The target is the WGR domain-containing protein from Rickettsiales endosymbiont of Trichoplax sp. H2.

Target sequence: MNIKNQLPAIESIKWKRYKFESENRYYVIILQQNLFHEWSIIKYYGGKFNKLGNMKIEICDSYEDAQNKIEKLQNKRKSRKYILKNTKKGKLGINFEKTNLFTGNMV

Starting binder sequence: QLSYIERVLAILFRAVENDDYEGGYKRAAKIFEEMSDSELKELKKIFRSGNEYNAKEVKKLLNISDIELQ

Predicted starting complex, target first:
């Protein structure tokens, strides 16, 4: 089996993190490729005054599919009185392709 | 005690919690490389399941993972 050796390229410059907060809660949306290089959305949310929360992973059919789903998630958060506090973009592939984890595939 | 799949999930959760995408991804990739084909197929299924991961249980995994990685 060659699952590890046949993965598509990592496009880390397209990765994004959105951090939303309301009065008592937080909601983090992460657009990135998973370990299989599939486009995915990671949602991490919970109560603001403790570190306990929940995480949900959704696989997307493409980058465009993921972008459309992110837009809907952002609109829902805004309609529910969340405020976008922070956005962070992925770095160029230097951090994935040239780090000390070279024995792994393109992480 | 922790399966490779549990370790990967715990590492990814920590990476999200700590805003450490590079470190978490690198760490998970190391374990990913050690996984068998059957474990990889199961991990892919978990990623596609849409399941919600409870922070209480994931937090327990993170604590155990830290001890084992010393």
């Amino acid at each position: 089996m060659n699952i590890k050796n046949q993965l598509p390229a990592i496009e880390s410059i397209k990765w994004k993190r959105y951090k939303f907060e309301s009065e008592n809660r937080y909601y983090v949306i992460i657009l990135q490729q998973n370990l299989f290089h599939e486009w995915s959305i990671i949602k991490y949310y919970g109560g603001k005054f403790n570190k306990l929360g929940n995480m949900k992973i959704e696989i997307c059919d493409s980058y465009e599919d993921a972008q459309n789903k992110i837009e809907k998630l952002q609109n829902k958060r805004k309609s529910r009185k969340y405020i976008l506090k922070n956005t962070k973009k992925g770095k160029l592939g230097i951090n994935f392709e040239k780090t000390n984890l070279f024995t792994g595939n393109m992480v | 005690q922790l399966s490779y799949i549990e370790r990967v999930l715990a590492i990814l959760f920590r990476a999200v919690e700590n805003d450490d995408y590079e470190g978490g991804y690198k760490r998970a990739a190391k374990i990913f490389e050690e996984m068998s084909d059957s474990e990889l197929k199961e991990l892919k299924k978990i990623f596609r399941s849409g399941n919600e991961y409870n922070a209480k249980e994931v937090k327990k995994l993170l604590n155990i993972s830290d001890i084992e990685l010393q």

All structures and binding outcomes described here were predicted by computation, and none was measured.

## Step 1: p.Tyr25Leu

Tyr25, in the binder's second helix, lay against target Trp15, Asn34, Leu35 and Phe96 and hydrogen-bonded to the backbone of Asn34. The leucine variant performed about as well as the starting design in silico, so the start remained the parent, the best design so far.

Leucine lost target Asn34 but kept the hydrophobic partners, while binder Tyr21 gained contact with target Gln32. Covering this nonpolar patch probably mattered more than the hydrogen bond.

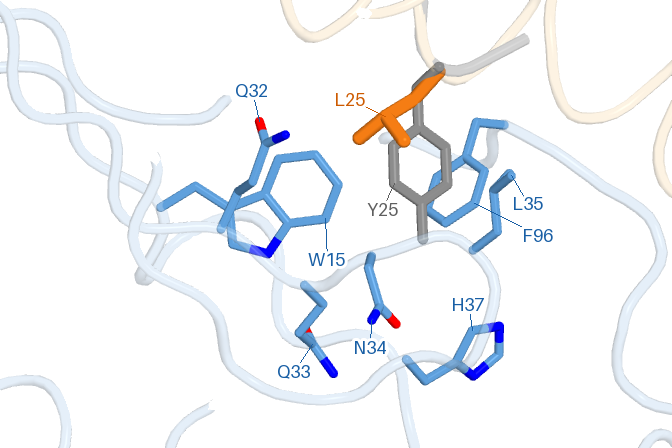
Close-up of p.Tyr25Leu, with the old side chain in gray, the new one in orange, and target residues including Trp15, Asn34, Leu35 and Phe96 in blue. Each close-up shows one of several predicted models, with close polar atoms joined by dashes; the text follows the consensus of the predictions, so the two can differ.

## Step 2: p.Tyr21Glu

Binder Tyr21, also in helix 2, touched target Arg17 and formed a hydrogen bond with it. With glutamate there, the design was predicted to bind better and became the parent.

Glu21 made a salt bridge with target Arg17 and rested against Ile30 and Gln32. Binder Val16 gained contact with target Ile42 and a backbone hydrogen bond to Arg17, and the backbone of binder Asp19 bonded to target Lys88. A negative charge likely suited this basic patch better than a neutral ring.

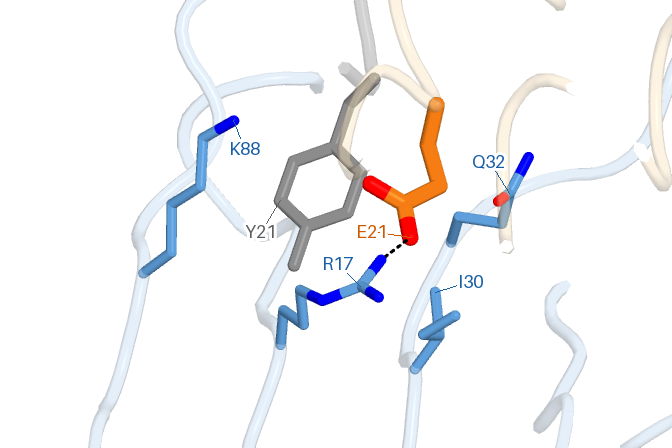
The p.Tyr21Glu substitution beside target Arg17, Ile30, Gln32 and Lys88.

## Step 3: p.Glu22Asn

The neighboring binder residue, Glu22, contacted target Trp15, Gly90 and Lys91, with a hydrogen bond to the Lys91 backbone. Asparagine underperformed in silico and was dropped.

Asn22 only grazed target Trp15 and Ile94. Binder Glu21 also lost its salt bridge with target Arg17, although binder Asp19 gained one with target Lys19. The shorter, neutral side chain may have been unable to hold this end of the helix in place.

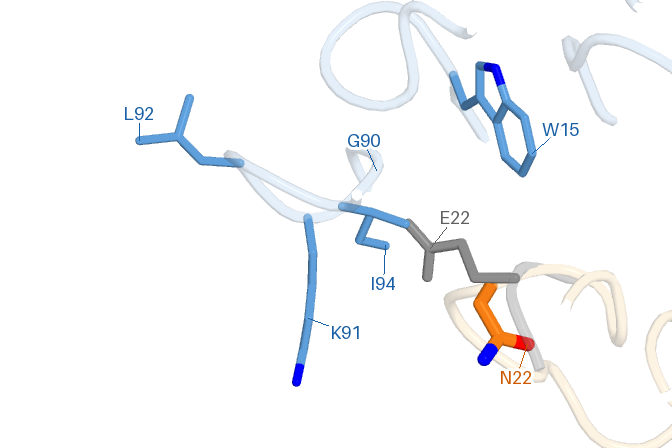
The site of p.Glu22Asn, with target Trp15, Gly90, Lys91 and Ile94.

## Step 4: p.Gly50Ala

Gly50, in the binder loop after helix 3, made only faint contact with target Lys56 and Ile57. The alanine variant was predicted to bind worse, and glycine stayed.

Ala50 just brushed target Ile57, so the contacts offered little explanation. Glycine allows backbone angles that other residues disfavor, and the loop may have needed that freedom.

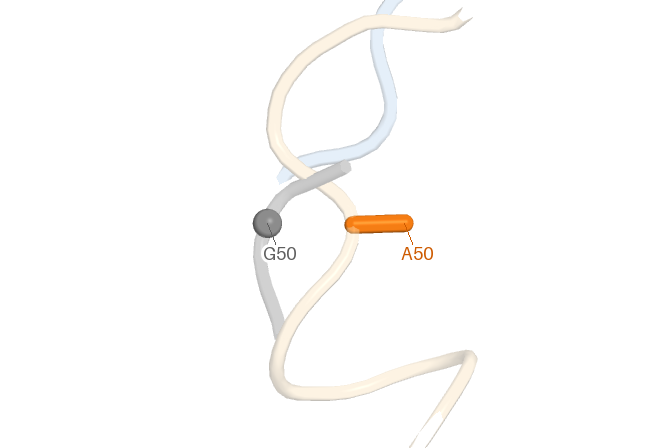
View of p.Gly50Ala with the old binder laid onto the new pose and no target residue near enough to draw.

## Step 5: p.Tyr53Trp

Further along that loop, binder Tyr53 was hydrogen-bonded to target Met55, backbone to backbone. Tryptophan outperformed it in silico and was carried forward.

Trp53 preserved the backbone bond and added contact with target Ile57. Binder Phe47 also reached target Ile57, while losing Leu35. The larger indole ring probably helped by covering more hydrophobic surface beside the existing hydrogen bond.

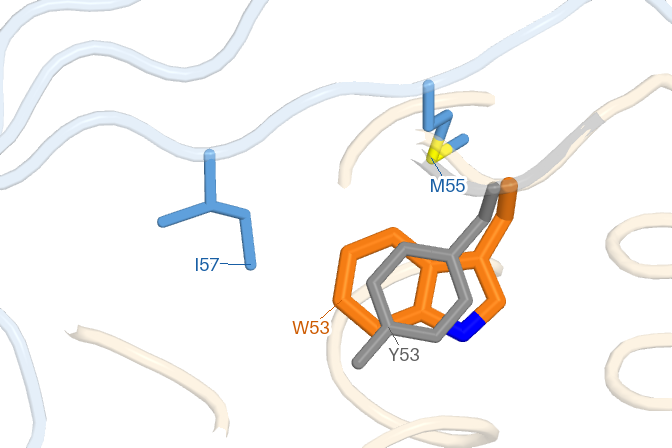
The p.Tyr53Trp substitution next to target Met55 and Ile57.

## Step 6: p.Glu21Asn

In the parent, binder Glu21 formed a salt bridge with target Arg17 and touched Ile30 and Gln32. Changing it to asparagine gave a design predicted to bind worse, so glutamate was retained.

Asn21 hydrogen-bonded to target Arg17 and Gln32 and still met Ile30, but binder Val16 lost target Ile42. Both tyrosine and asparagine had now offered the arginine a neutral hydrogen bond and fallen short of glutamate, which suggested that the charge mattered.

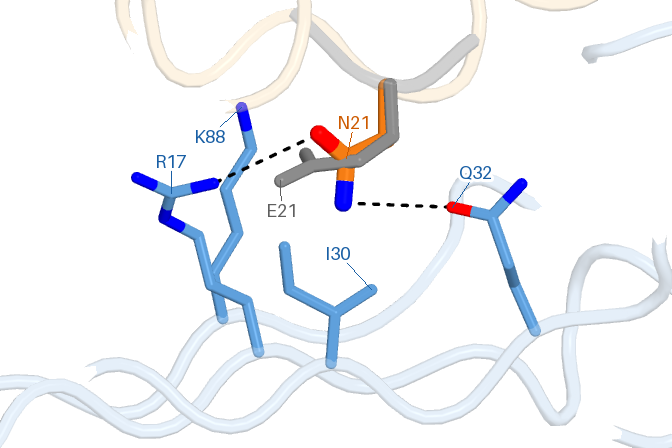
Target Arg17, Ile30, Gln32 and Lys88 around p.Glu21Asn.

## Step 7: p.Arg48His

Arg48, in the binder's third helix, formed a salt bridge with target Glu38 and leaned on Ile59. Histidine left predicted binding about the same, and the parent stood.

His48 hydrogen-bonded to target Glu38 and touched both it and Ile59. Meanwhile, binder Lys44 took up a salt bridge with target Glu38, which may have compensated for the one removed.

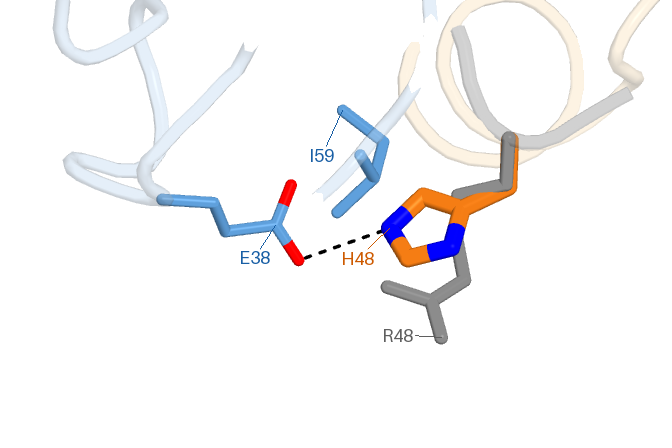
Close-up of p.Arg48His with target Glu38 and Ile59.

## Step 8: p.Phe32Met

Binder Phe32, in helix 2, sat against target Leu35 and Phe36. The methionine design underperformed the parent in silico and was set aside.

Met32 kept both partners and even reached target Leu101. Elsewhere, binder Glu17, Glu21 and Val58 lost contact with target Tyr44, Gln32 and Met55, respectively. A rigid aromatic ring may have seated the binder better than a flexible chain, despite methionine's added reach.

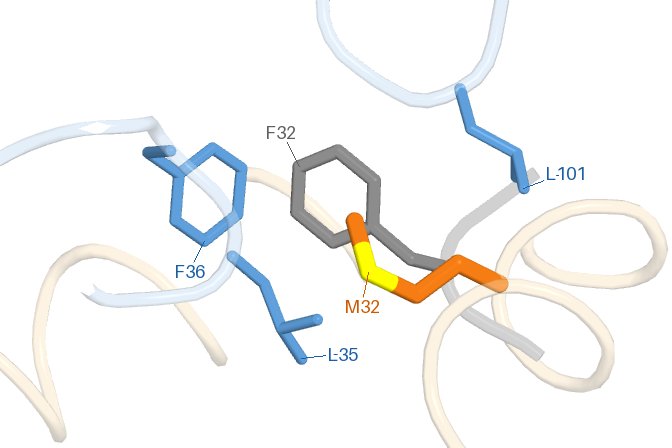
The p.Phe32Met substitution among target Leu35, Phe36 and Leu101.

## Step 9: p.Leu40Lys

Leu40, in binder helix 3, had only marginal contact with target Phe36. The lysine variant was predicted to bind about equally well and was not adopted.

Lys40 rested more fully on target Phe36. Its hydrocarbon stem could plausibly stand in for leucine while its charged tip stayed in water.

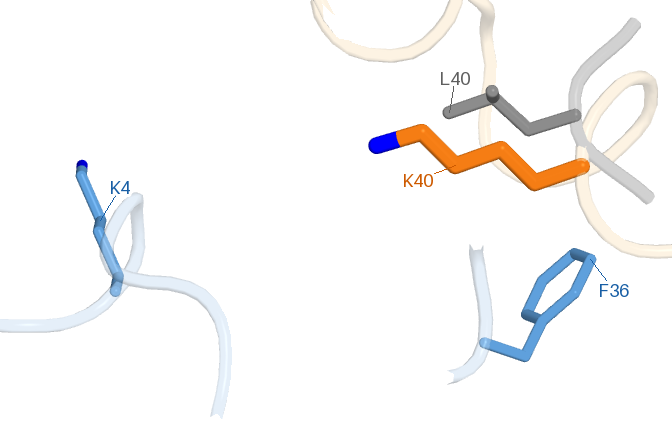
The site of p.Leu40Lys, with target Lys4 and Phe36.

## Step 10: p.Phe47Ile

From helix 3, binder Phe47 spanned target Asn34, Phe36 and Ile57. Predicted binding was worse with isoleucine, and the parent kept its phenylalanine.

Ile47 merely skimmed those residues and target Ile59, and binder Val58 lost target Met55. Hydrophobicity alone was apparently insufficient, as the shorter, branched side chain did not fill the space of the ring.

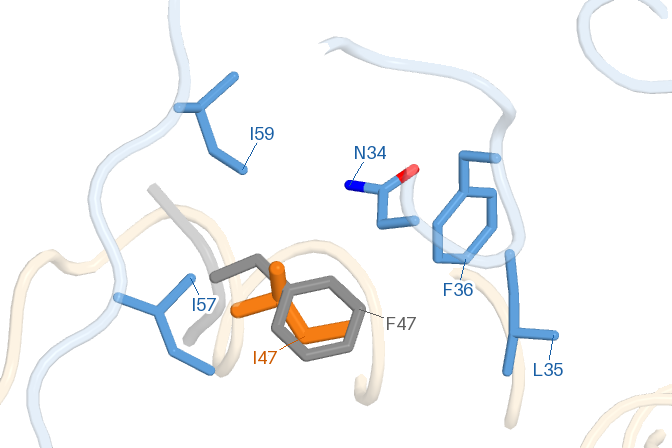
Target Asn34, Leu35, Phe36, Ile57 and Ile59 around p.Phe47Ile.

## Step 11: p.Leu43Ser

One helical turn earlier, binder Leu43 lay against target Phe36. The serine variant was predicted to bind far worse and was discarded.

Ser43 scarcely reached target Phe36. The changes spread, with binder Val16 losing target Ile42, binder Glu21 losing target Gln32, and binder Tyr25 trading its hydrogen bond to target His37 for one to the Asn34 backbone. A small polar residue probably left a gap in the hydrophobic cluster and may also have loosened the binder's own helices.

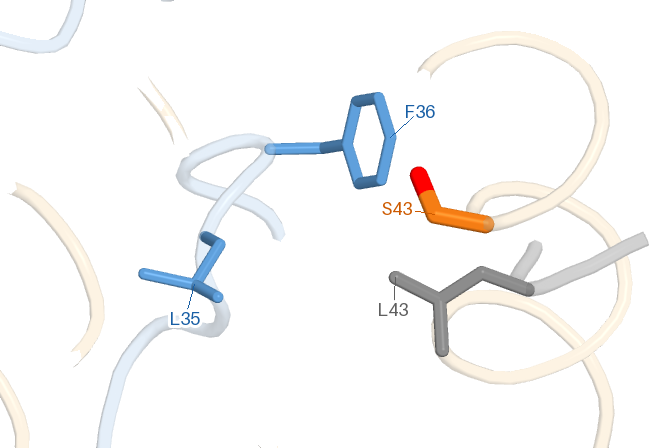
Close-up of p.Leu43Ser beside target Leu35 and Phe36.

## Step 12: p.Lys59His

Lys59, in the binder's fourth helix, contacted target Leu52. Histidine roughly matched it in silico, leaving the parent unchanged.

His59 held the same contact, while binder Glu52 lost its hydrogen bond and packing with target Asn54. Neither that interaction nor the lysine's full positive charge seemed essential.

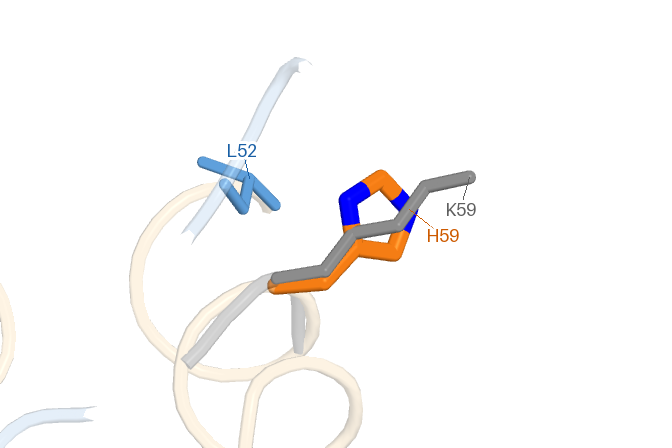
The p.Lys59His substitution next to target Leu52.

## Step 13: p.Glu17Val

Binder Glu17, in helix 1, rested against target Tyr44. With valine in its place, the design outperformed the parent in silico and replaced it.

Val17 touched the same tyrosine. In addition, binder Phe47 regained target Leu35, and binder Trp53 settled against target Met55. A compact nonpolar group likely suited the aromatic ring better than a carboxylate, which is costly to withdraw from water, though the distant contacts may also have contributed.

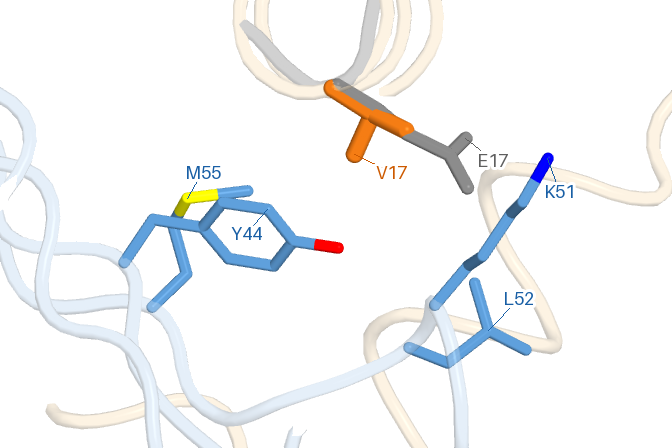
The site of p.Glu17Val, with target Tyr44, Lys51, Leu52 and Met55.

## Step 14: p.Val58Ile

In helix 4, binder Val58 met target Asn54 and Met55. Isoleucine made little difference to predicted binding, so valine remained.

Ile58 had the same partners. Other contacts shifted both ways: binder Val17 reached target Leu52, for example, while binder Phe47 lost target Leu35. There appeared to be room for an extra carbon but no net benefit from it.

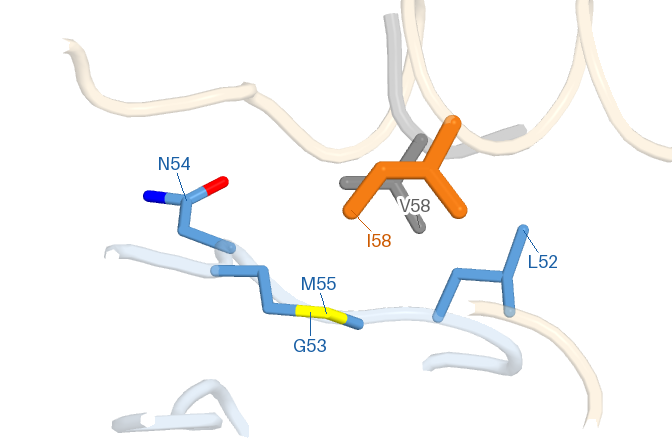
Target Leu52, Gly53, Asn54 and Met55 around p.Val58Ile.

## Step 15: p.Lys26Ile

Binder Lys26, in helix 2, lay alongside target Ile94. The isoleucine design came out about level with the parent in silico and was not kept.

Ile26 made only glancing contact with target Ile94, and binder Tyr25 gained a hydrogen bond to the backbone of target Asn34. The lysine contact may have contributed little, or the new bond may have offset its weakening.

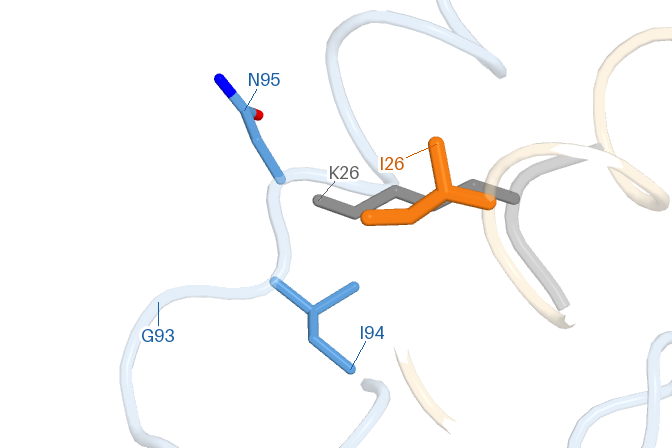
Close-up of p.Lys26Ile with target Gly93, Ile94 and Asn95.

## Step 16: p.Asp19Gln

Asp19, in the loop between the binder's first two helices, formed salt bridges with target Arg17 and Lys88 and a backbone hydrogen bond to Lys88. The glutamine variant was predicted to bind much like the parent, which stayed in place.

Gln19 lost the salt bridges but kept the backbone bond and still touched target Arg17. Binder Asn51 also gained a backbone hydrogen bond with target Ile57. Charge seemed more dispensable here than at binder position 21, perhaps because Glu21 already served the same basic patch.

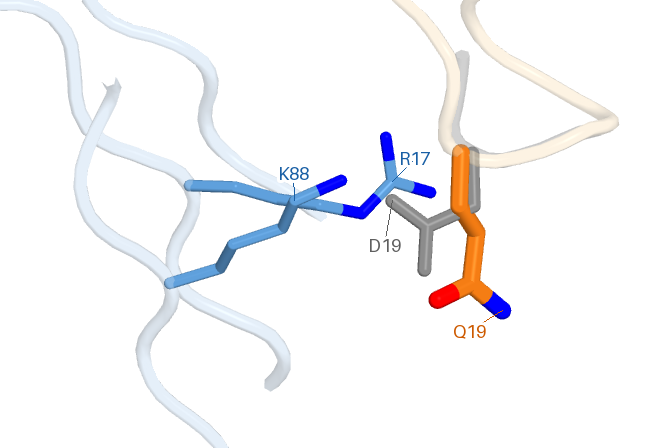
The p.Asp19Gln substitution beside target Arg17 and Lys88.

## Step 17: p.Ala55Ile

Binder Ala55, in helix 4, nestled against target Leu52 and Gly53, and its backbone hydrogen-bonded to target Asn54. Isoleucine underperformed in silico, so alanine was retained.

Ile55 touched target Tyr44 and Gly53 but lost the Leu52 contact and the hydrogen bond. Binder Glu52 also lost its bond to target Asn54, and binder Val58 parted from target Met55. The added bulk probably kept this part of the binder from lying close to the target strand.

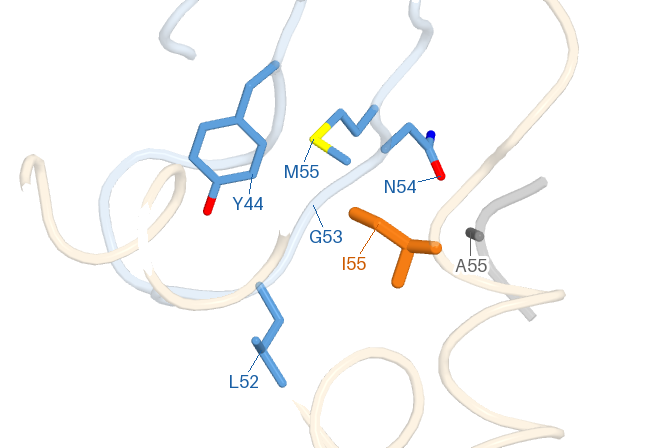
View of p.Ala55Ile with the old binder laid onto the new pose, showing target Tyr44, Leu52, Gly53, Asn54 and Met55.

## Step 18: p.Leu12Phe

Leu12, in binder helix 1, only brushed target Leu35. With phenylalanine, the design was predicted to bind worse and was not carried forward.

Phe12 reached target Gln32 and Ile42. However, binder Glu21 shifted its packing from target Arg17 to Trp15, and binder Trp53 no longer rested on target Met55. The larger ring may have made its contacts at the expense of more useful ones.

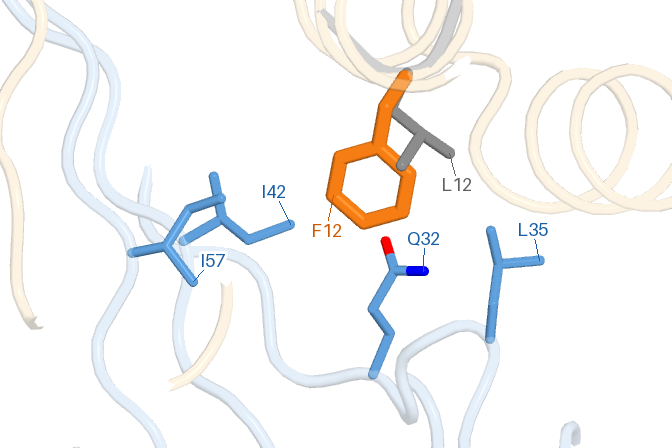
Target Gln32, Leu35, Ile42 and Ile57 around p.Leu12Phe.

## The resulting design

The best design was the parent established in step 13, carrying p.Glu17Val/p.Tyr21Glu/p.Tyr53Trp. It was predicted to bind far better than the starting design, and its interface was modelled with confidence.

Final binder sequence: QLSYIERVLAILFRAVVNDDEEGGYKRAAKIFEEMSDSELKELKKIFRSGNEWNAKEVKKLLNISDIELQ

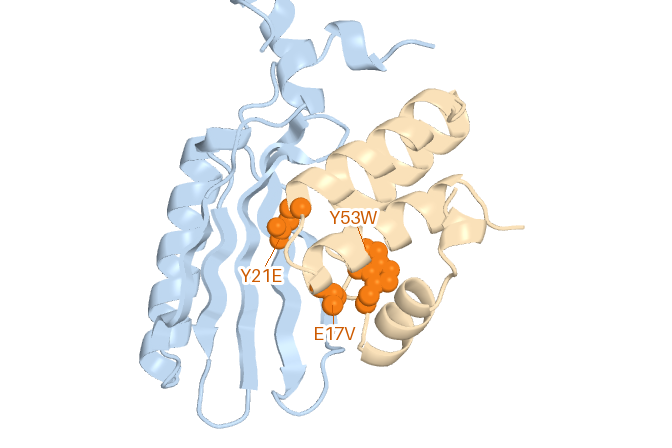
The whole final complex, with the target in pale blue, the binder in pale orange, and side chains that differ from the start as orange spheres.

## What the target wants from a binder

The predictions favored large hydrophobic side chains around target Leu35 and Phe36, supplied by binder Phe32, Leu43 and Phe47. At binder position 25, either tyrosine or leucine covered the adjoining patch.

Along the target stretch from Leu52 to Ile57, they favored tryptophan at binder position 53, combining a backbone hydrogen bond with broad nonpolar contact, and small residues at binder Gly50 and Ala55. Valine was preferred to glutamate at binder position 17, facing target Tyr44. The clearest preference for a charge was binder Glu21, opposite target Arg17, whereas binder positions 19, 26, 40, 48, 58 and 59 each tolerated the one alternative tried.

Above all, the predictions argued against a small polar residue at binder position 43. They also disfavored replacing the binder's rings at 32 and 47 with the aliphatic side chains tested, shortening its glutamates at 21 and 22 to asparagine, and adding bulk at 12, 50 or 55, even where the larger residue found new contacts.